# Designing a minibinder against a helical surface of a DjlA-domain protein

The surface this binder covers is built mostly from helices, with leucine, isoleucine, methionine, valine and alanine side chains bordered by charged residues. It belongs to a bacterial co-chaperone DjlA N-terminal domain-containing protein.

Target sequence: MIWLSSSTLARLRDQLLERGAPPSMLAPAADTDDAYLDVLERDIGPLCEAMFLMMSADGDVATAEREVLRGAVRNLSHDSIRTVQIDALLERAKARVDRDGMKIRLDSVASELRADPARSEVAFVLAAAIAFADNLIADEENETLNTLAELLEISEDRANSLLDQLDEDMKQHPDRGTHDAAGA

The starting minibinder, 67 residues long: QFLFFFAKNKKEFFYGLIYLLEDFLEKYREKKKKGGESDEEIFEVLFKVFLEILADFLRFFRERRRQ

The two are predicted to dock like this:
Amino acid sequence: MIWLSSSTLARLRDQLLERGAPPSMLAPAADTDDAYLDVLERDIGPLCEAMFLMMSADGDVATAEREVLRGAVRNLSHDSIRTVQIDALLERAKARVDRDGMKIRLDSVASELRADPARSEVAFVLAAAIAFADNLIADEENETLNTLAELLEISEDRANSLLDQLDEDMKQHPDRGTHDAAGA
Amino acid sequence: QFLFFFAKNKKEFFYGLIYLLEDFLEKYREKKKKGGESDEEIFEVLFKVFLEILADFLRFFRERRRQ
């Protein structure tokens, strides 16, 4: 059974479906797409680029593949995610990497994120999730995560604690949300 | 063709991560507007839940790839 059977995931799905699109994608309508994209980029841009850089370390993402993926995400979210706007952010991220190179962009994104420790830890665990998505964790992915933690000024102990917590949570059974069901 | 399959699966995972990120950020902003707790206290509670959901999503994605 591969569904979202966890009561925690079911609760998140239901909450997100009730809210429709994420609030950053509901920013006040602008007369131009660029004005809306500027607001969205301020909200999630550095986090999105950090995720893109981690994904790009494994290989390139083709434009045609983005279009196929767009439909699948809409169906999963019942159109609550605006994939067109997210694709535009990804195109902006790719253009920056093409212009400046991976190393420069990683340094720049991390510099922007580390001004806010909360955003830094969110970025780190999202990058870790991308690295863990493969069944085989390569030495390069470990090195990239270590470099990212250093650039974000996350201590080695904290970074390891976050990775351990994520790994432990992945091993737990889907009925982890039993306390939530009992509490409802 | 095989490379496109892996890229498609990673793209679906990536959009799922963005979805979870946007939900986390919205809840964080809403809690901060209410006040009564420090930003650190609000983050700690919401981040713990975020990690649990992220782990479940990652596990579901890895199960799909094995099939």

All structures and outcomes here are computed predictions, and none has been checked by experiment.

In the starting model, the binder's second helix lays F13, F14, L17, I18 and L21 across a patch that includes target M51, I86, L126 and I130. Its third helix runs F43, F47, F50, L54 and L58 along the target from A118 to A133. Each mutant is made from the best design so far, called the baseline, and is compared with it. Substitution positions always refer to the binder.

## The hydrophobic faces of the second and third helices

The first mutant combines F to L at position 4, F to V at position 47 and F to Q at position 60. It underperforms badly in silico. Binder F47 originally rests against target E121, V122, V125 and L162, whereas the other two residues make little or no contact. The mutant cannot be placed reliably on the target. Valine may be too short to fill the ring's place, though its effect is not isolated.

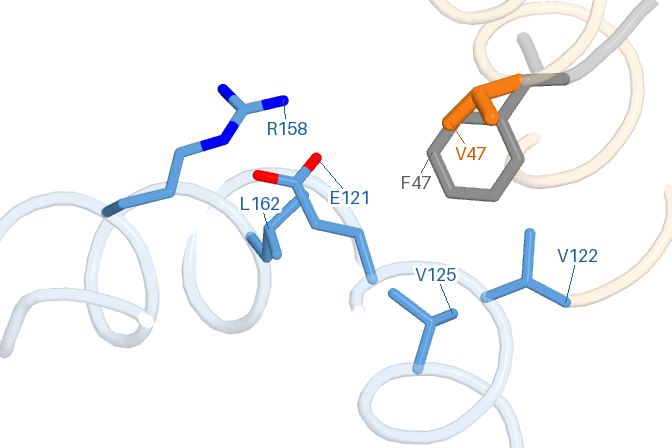
F to V at position 47 beside target E121, V122, V125 and L162, with the old side chain gray, the new one orange and target residues blue. Throughout, dashed lines are the polar contacts of just the one model drawn; some don't hold up in repeat predictions, and the text doesn't count them.

With K to R at position 11, F to D at position 14 and F to W at position 60, the design is far less likely to bind, by the model. In the baseline, binder K11 touches target V61 and L69, and binder F14 sits among target M51, M55 and L90. No dependable complex emerges for the mutant. Aspartate is the natural suspect, because burying a charge among hydrophobic side chains is costly.

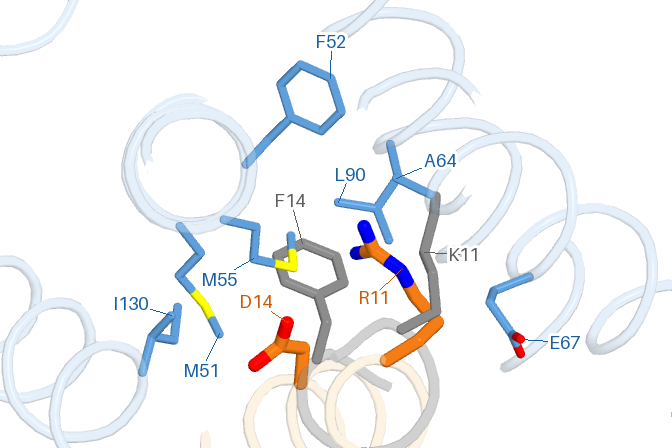
K to R at position 11 and F to D at position 14, with target M51, M55, E67 and L90.

Next come K to L at position 8, F to L at position 24 and A to I at position 55, which together underperform by a wide margin in silico. Binder K8 has no regular partner, F24 touches target V122, and binder A55 lies against target D169 and M170. The mutant's placement is uncertain. Isoleucine could crowd a space that suits alanine, or leucine could cover less than the ring at position 24.

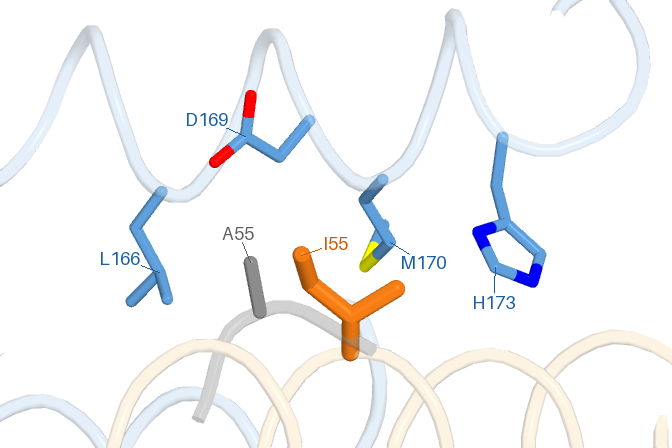
A to I at position 55, near target L166, D169 and M170.

## The rim and the target loop around N135

A mutant carrying E to D at position 26 and F to R at position 60 outperforms the starting design in silico. The old residues only graze target P23 and L4, respectively. Afterwards, binder D26 has no lasting contact and R60 sits near target R176, a like charge. The binder shifts, and its R65 loses a hydrogen bond to the backbone of target A133. These contacts do not explain the gain. Both substitutions enter the baseline.

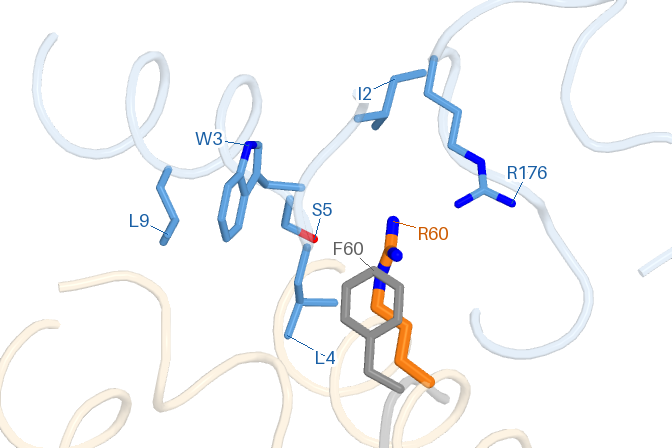
F to R at position 60, with target W3, L4 and R176.

Changing R to E at position 62 makes binding much less likely, by the model. Binder R62 hydrogen-bonds to the target backbone at F132 and N135 and leans on target A133. Glutamate only brushes target F132 and M170, and the binder moves. Arginine can donate hydrogen bonds to backbone carbonyls while a charged glutamate cannot, which probably accounts for the loss.

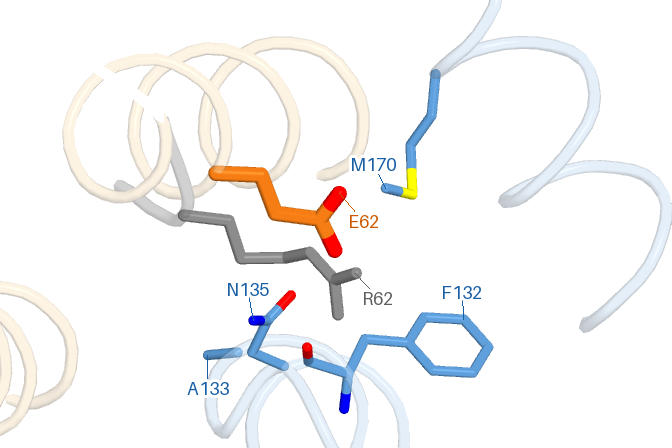
R to E at position 62, beside target F132, A133 and N135.

## The patch around target M51, V125 and A129

The substitution I to L at position 18 underperforms in silico. Both side chains touch target C48, M51 and I86, although binder Y15 loses its contact with target L90 in the mutant. Such similar contacts offer little explanation. Perhaps isoleucine, which branches closer to the backbone, fits this spot more closely.

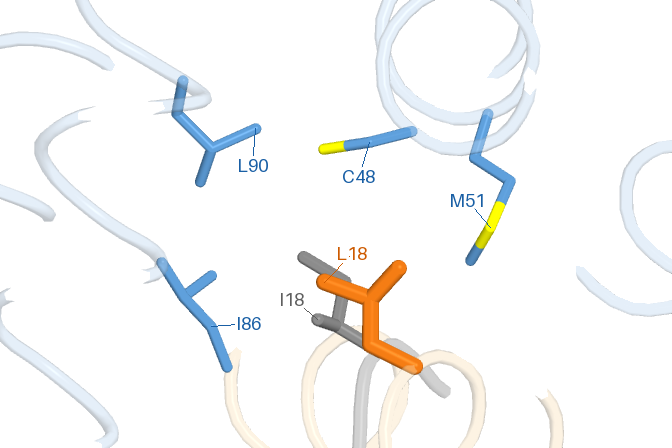
I to L at position 18, among target C48, M51, I86 and L90.

By the model, F to H at position 13 leaves the design far less likely to bind. Binder F13 covers target A129 and A133, and with histidine there the model finds no convincing placement. Alanine side chains offer no hydrogen-bond partners for histidine's nitrogens, so this single substitution suggests that the site needs a nonpolar surface.

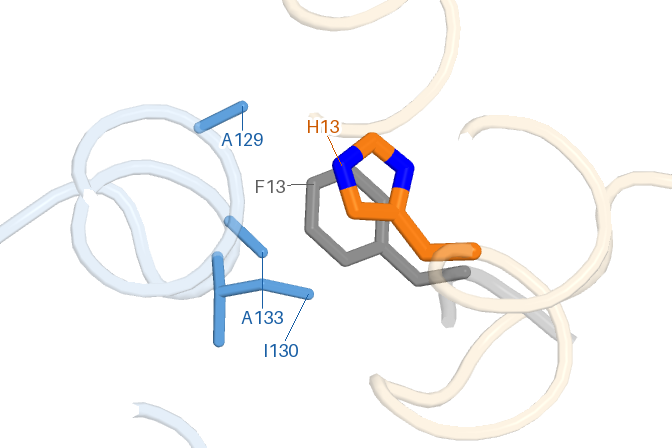
F to H at position 13, against target A129, I130 and A133.

Combining E to P at position 22, L to Q at position 54 and R to Y at position 59 gives a mutant that greatly underperforms in silico. In the baseline, binder E22 forms a salt bridge with target R82, binder L54 contacts target V125, A129 and L166, and binder R59 touches target M170. The mutant has no trustworthy bound structure. Proline may disrupt the second helix while glutamine brings polarity to a hydrophobic patch, and either could be enough.

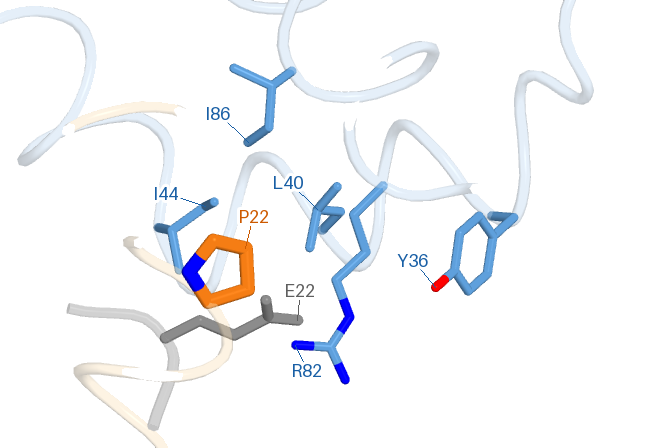
E to P at position 22, near target I44, R82 and I86.

The pair F to H at position 50 and L to Y at position 58 is much less likely to bind, by the model. Binder F50 normally meets target L126, and binder L58 nestles among target A129, F132, A133 and M170. The prediction settles on no clear arrangement. Both substitutions add polar groups to largely nonpolar contacts, and tyrosine adds bulk, so both may contribute.

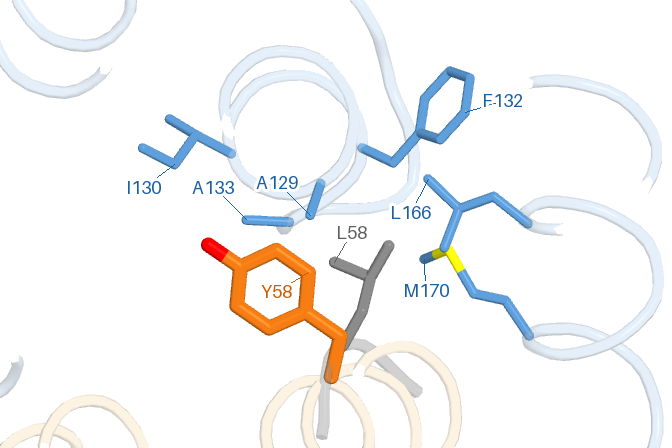
L to Y at position 58, among target A129, F132, A133 and M170.

With L to I at position 25 and F to Y at position 47, the mutant underperforms the baseline in silico. Position 25 skims the target before and after. Binder Y47 keeps the phenylalanine's partners and adds a hydrogen bond to target E121, while the binder shifts and its Y15 leaves target L90. A new hydrogen bond may not repay the cost of stripping water from its partners, although position 25 could also be responsible.

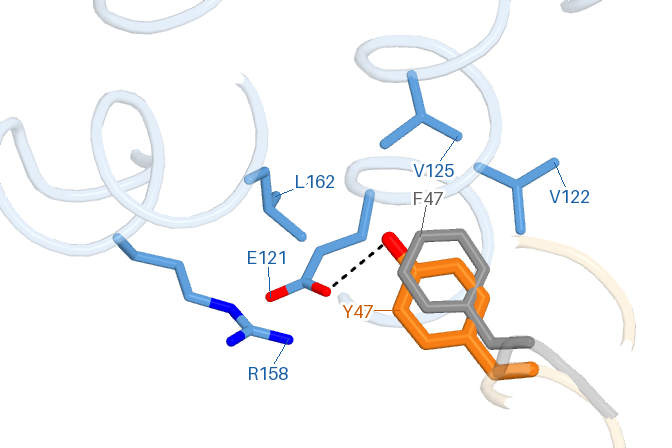
F to Y at position 47, with target E121, V122, V125 and L162.

## The flanks of the interface and the binder's first helix

Another mutant brings together E to L at position 22, L to Q at position 51 and F to M at position 61, and it underperforms severely in silico. Position 22 trades its salt bridge with target R82 for contacts with target M25, L40 and I44. Position 51 gives up target V125, and position 61 now scarcely reaches target A133. The binder also shifts. The new hydrophobic contacts apparently fail to offset these changes, whose separate costs are unknown.

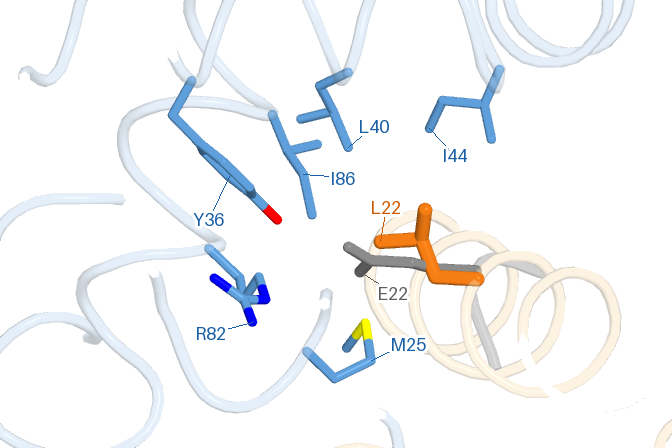
E to L at position 22, with target M25, L40, I44 and R82.

On its own, F to P at position 2 performs about level with the baseline in silico and is not kept. Neither residue holds a steady contact with the target, which may be why the exchange is tolerated. The binder shifts and its Y15 parts from target L69 and L90, at no evident net cost.

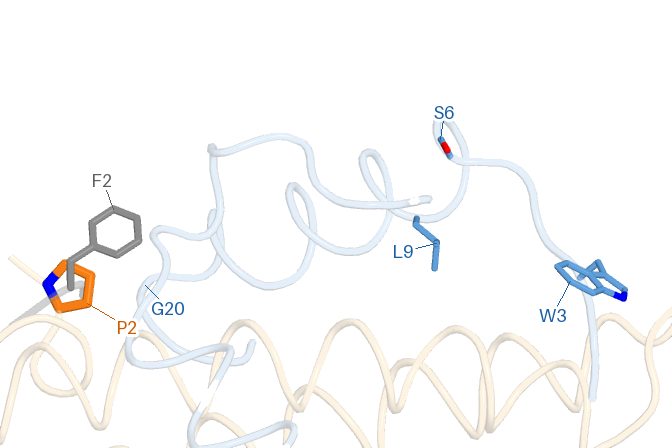
F to P at position 2, with target W3, S6, L9 and G20.

When F to P at position 2 is joined by L to R at position 51 and F to Y at position 61, the design is more likely to bind, by the model. In the shifted complex, binder P2 touches target L17 and binder Y61 retains the contact with target A133. Binder R51 keeps leucine's contact with target V125, reaches target L162 and hydrogen-bonds to target Q165, despite the like charge of target R158 nearby. Elsewhere, binder K11 comes close to target G71 and R74.

Arginine may suit this edge because its long stem can pack while its tip finds a polar partner. Proline alone makes little difference, which points toward positions 51 and 61 or the combination, without separating them. All three substitutions are carried forward.

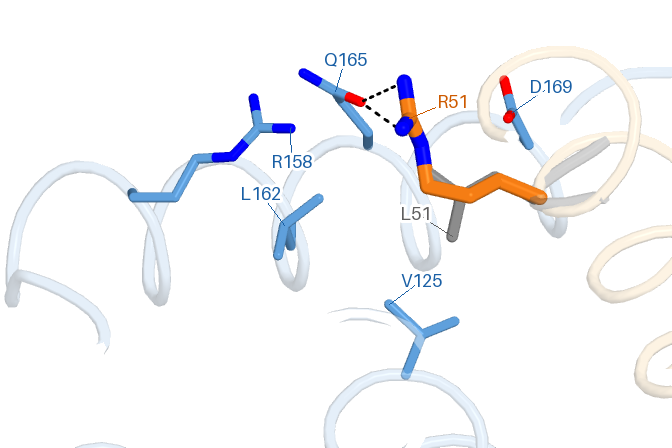
L to R at position 51, beside target V125, R158, L162 and Q165.

## The target helix from E67 to R74

The single substitution K to G at position 11 outperforms this baseline in silico. Binder K11 touches target E67 and G71 and hydrogen-bonds to the E67 backbone, but it holds a positive charge near target R74. Glycine makes only glancing contact. As the binder resettles, its E12 forms a salt bridge with target R74 and its N9 meets target R70, while some contacts disappear, including a hydrogen bond from binder Y15 to target D87. Removing bulk and repulsion plausibly lets the neighbors engage. This mutant becomes the baseline.

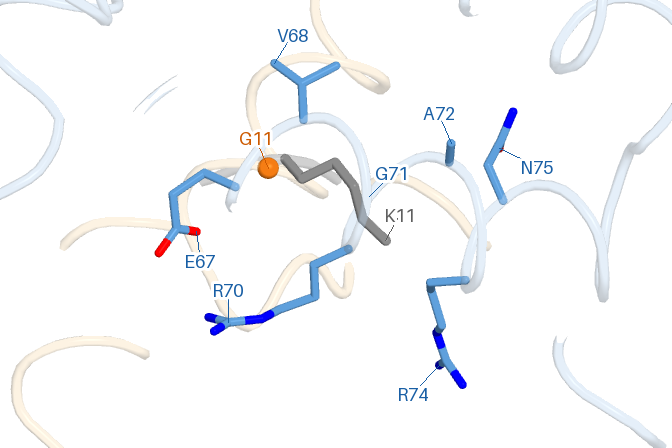
K to G at position 11, facing target E67, R70, G71 and R74.

## The third helix over target V125 and A129

A mutant with L to H at position 54 and L to A at position 58 is far less likely to bind, by the model. Binder L54 covers target V125 and A129, and binder L58 contacts target F132, A133, L166 and M170. Without these leucines, no reliable complex is predicted. Making one more polar and the other much smaller probably breaks up a continuous hydrophobic ridge.

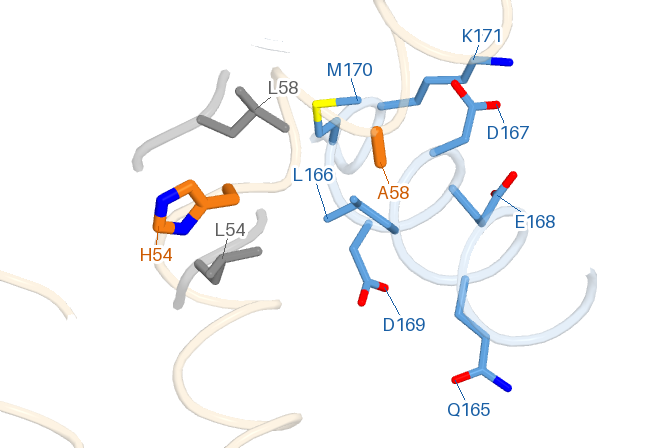
L to H at position 54 and L to A at position 58, laid onto the baseline's pose, with target L166, D169 and M170.

Pairing L to Y at position 54 with Y to W at position 61 underperforms heavily in silico. In the baseline, binder Y61 touches target A133 and hydrogen-bonds to target D134, while binder L54 fits against target V125 and A129. The model cannot position the mutant with confidence. Both replacements are larger and may crowd the interface, and tryptophan also lacks tyrosine's hydroxyl.

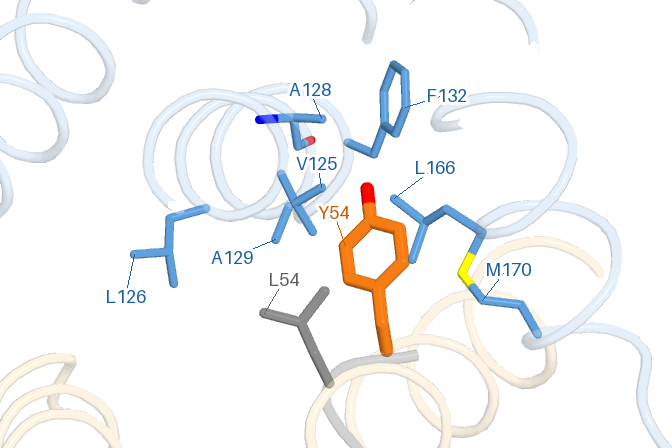
L to Y at position 54, overlaid on the baseline's pose, with target V125, A129, F132 and L166.

With E to Y at position 12 and L to F at position 54, binding becomes much less likely, by the model. Tyrosine removes the charge that pairs binder E12 with target R74, and phenylalanine puts a rigid ring where leucine meets target V125 and A129. The bound arrangement is unresolved, so the lost salt bridge, a poor fit or both could be the cause.

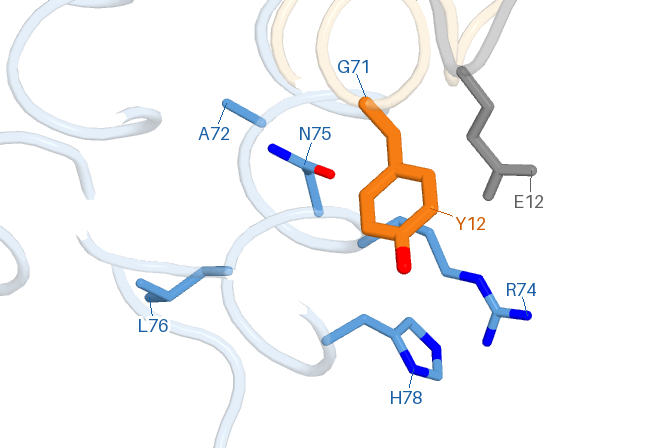
E to Y at position 12, superimposed on the baseline's pose, near target G71, R74 and N75.

## The whole interface

The best design overall is the baseline that gains glycine at position 11. It differs from the start at binder P2, G11, D26, R51, R60 and Y61, and it far outperforms the start in silico.

Its sequence: QPLFFFAKNKGEFFYGLIYLLEDFLDKYREKKKKGGESDEEIFEVLFKVFREILADFLRRYRERRRQ

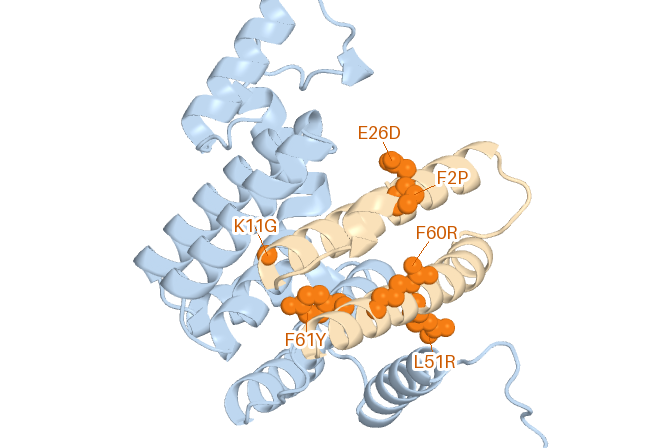
The final complex, with the target pale blue, the binder pale orange and side chains that differ from the start as orange spheres.

The predictions favor two helices with closely fitting hydrophobic faces. On the second helix, binder F13, F14, L17 and I18 cover the patch around target M51, I86, A129 and I130, while binder Y15 lies against target V68, A72 and I86. On the third, binder F47, F50, L54 and L58 follow the target from V122 to A133. Single substitutions support phenylalanine over histidine at position 13 and isoleucine over leucine at 18. The case for phenylalanine at 14, 47 and 50 and leucine at 54 and 58 is less direct, since it rests on combined substitutions.

Around this core, the predictions favor arginine at position 62 to hydrogen-bond with the target backbone, and glycine over lysine at 11. The best model also pairs binder glutamates 12 and 22 with target R74 and R82, and it accommodates side chains with both nonpolar and polar parts at positions 51 and 61. The predictions argue against polar or charged groups in the core, rings in place of the leucines at 54 and 58, proline within the second helix, and a negative charge at position 62.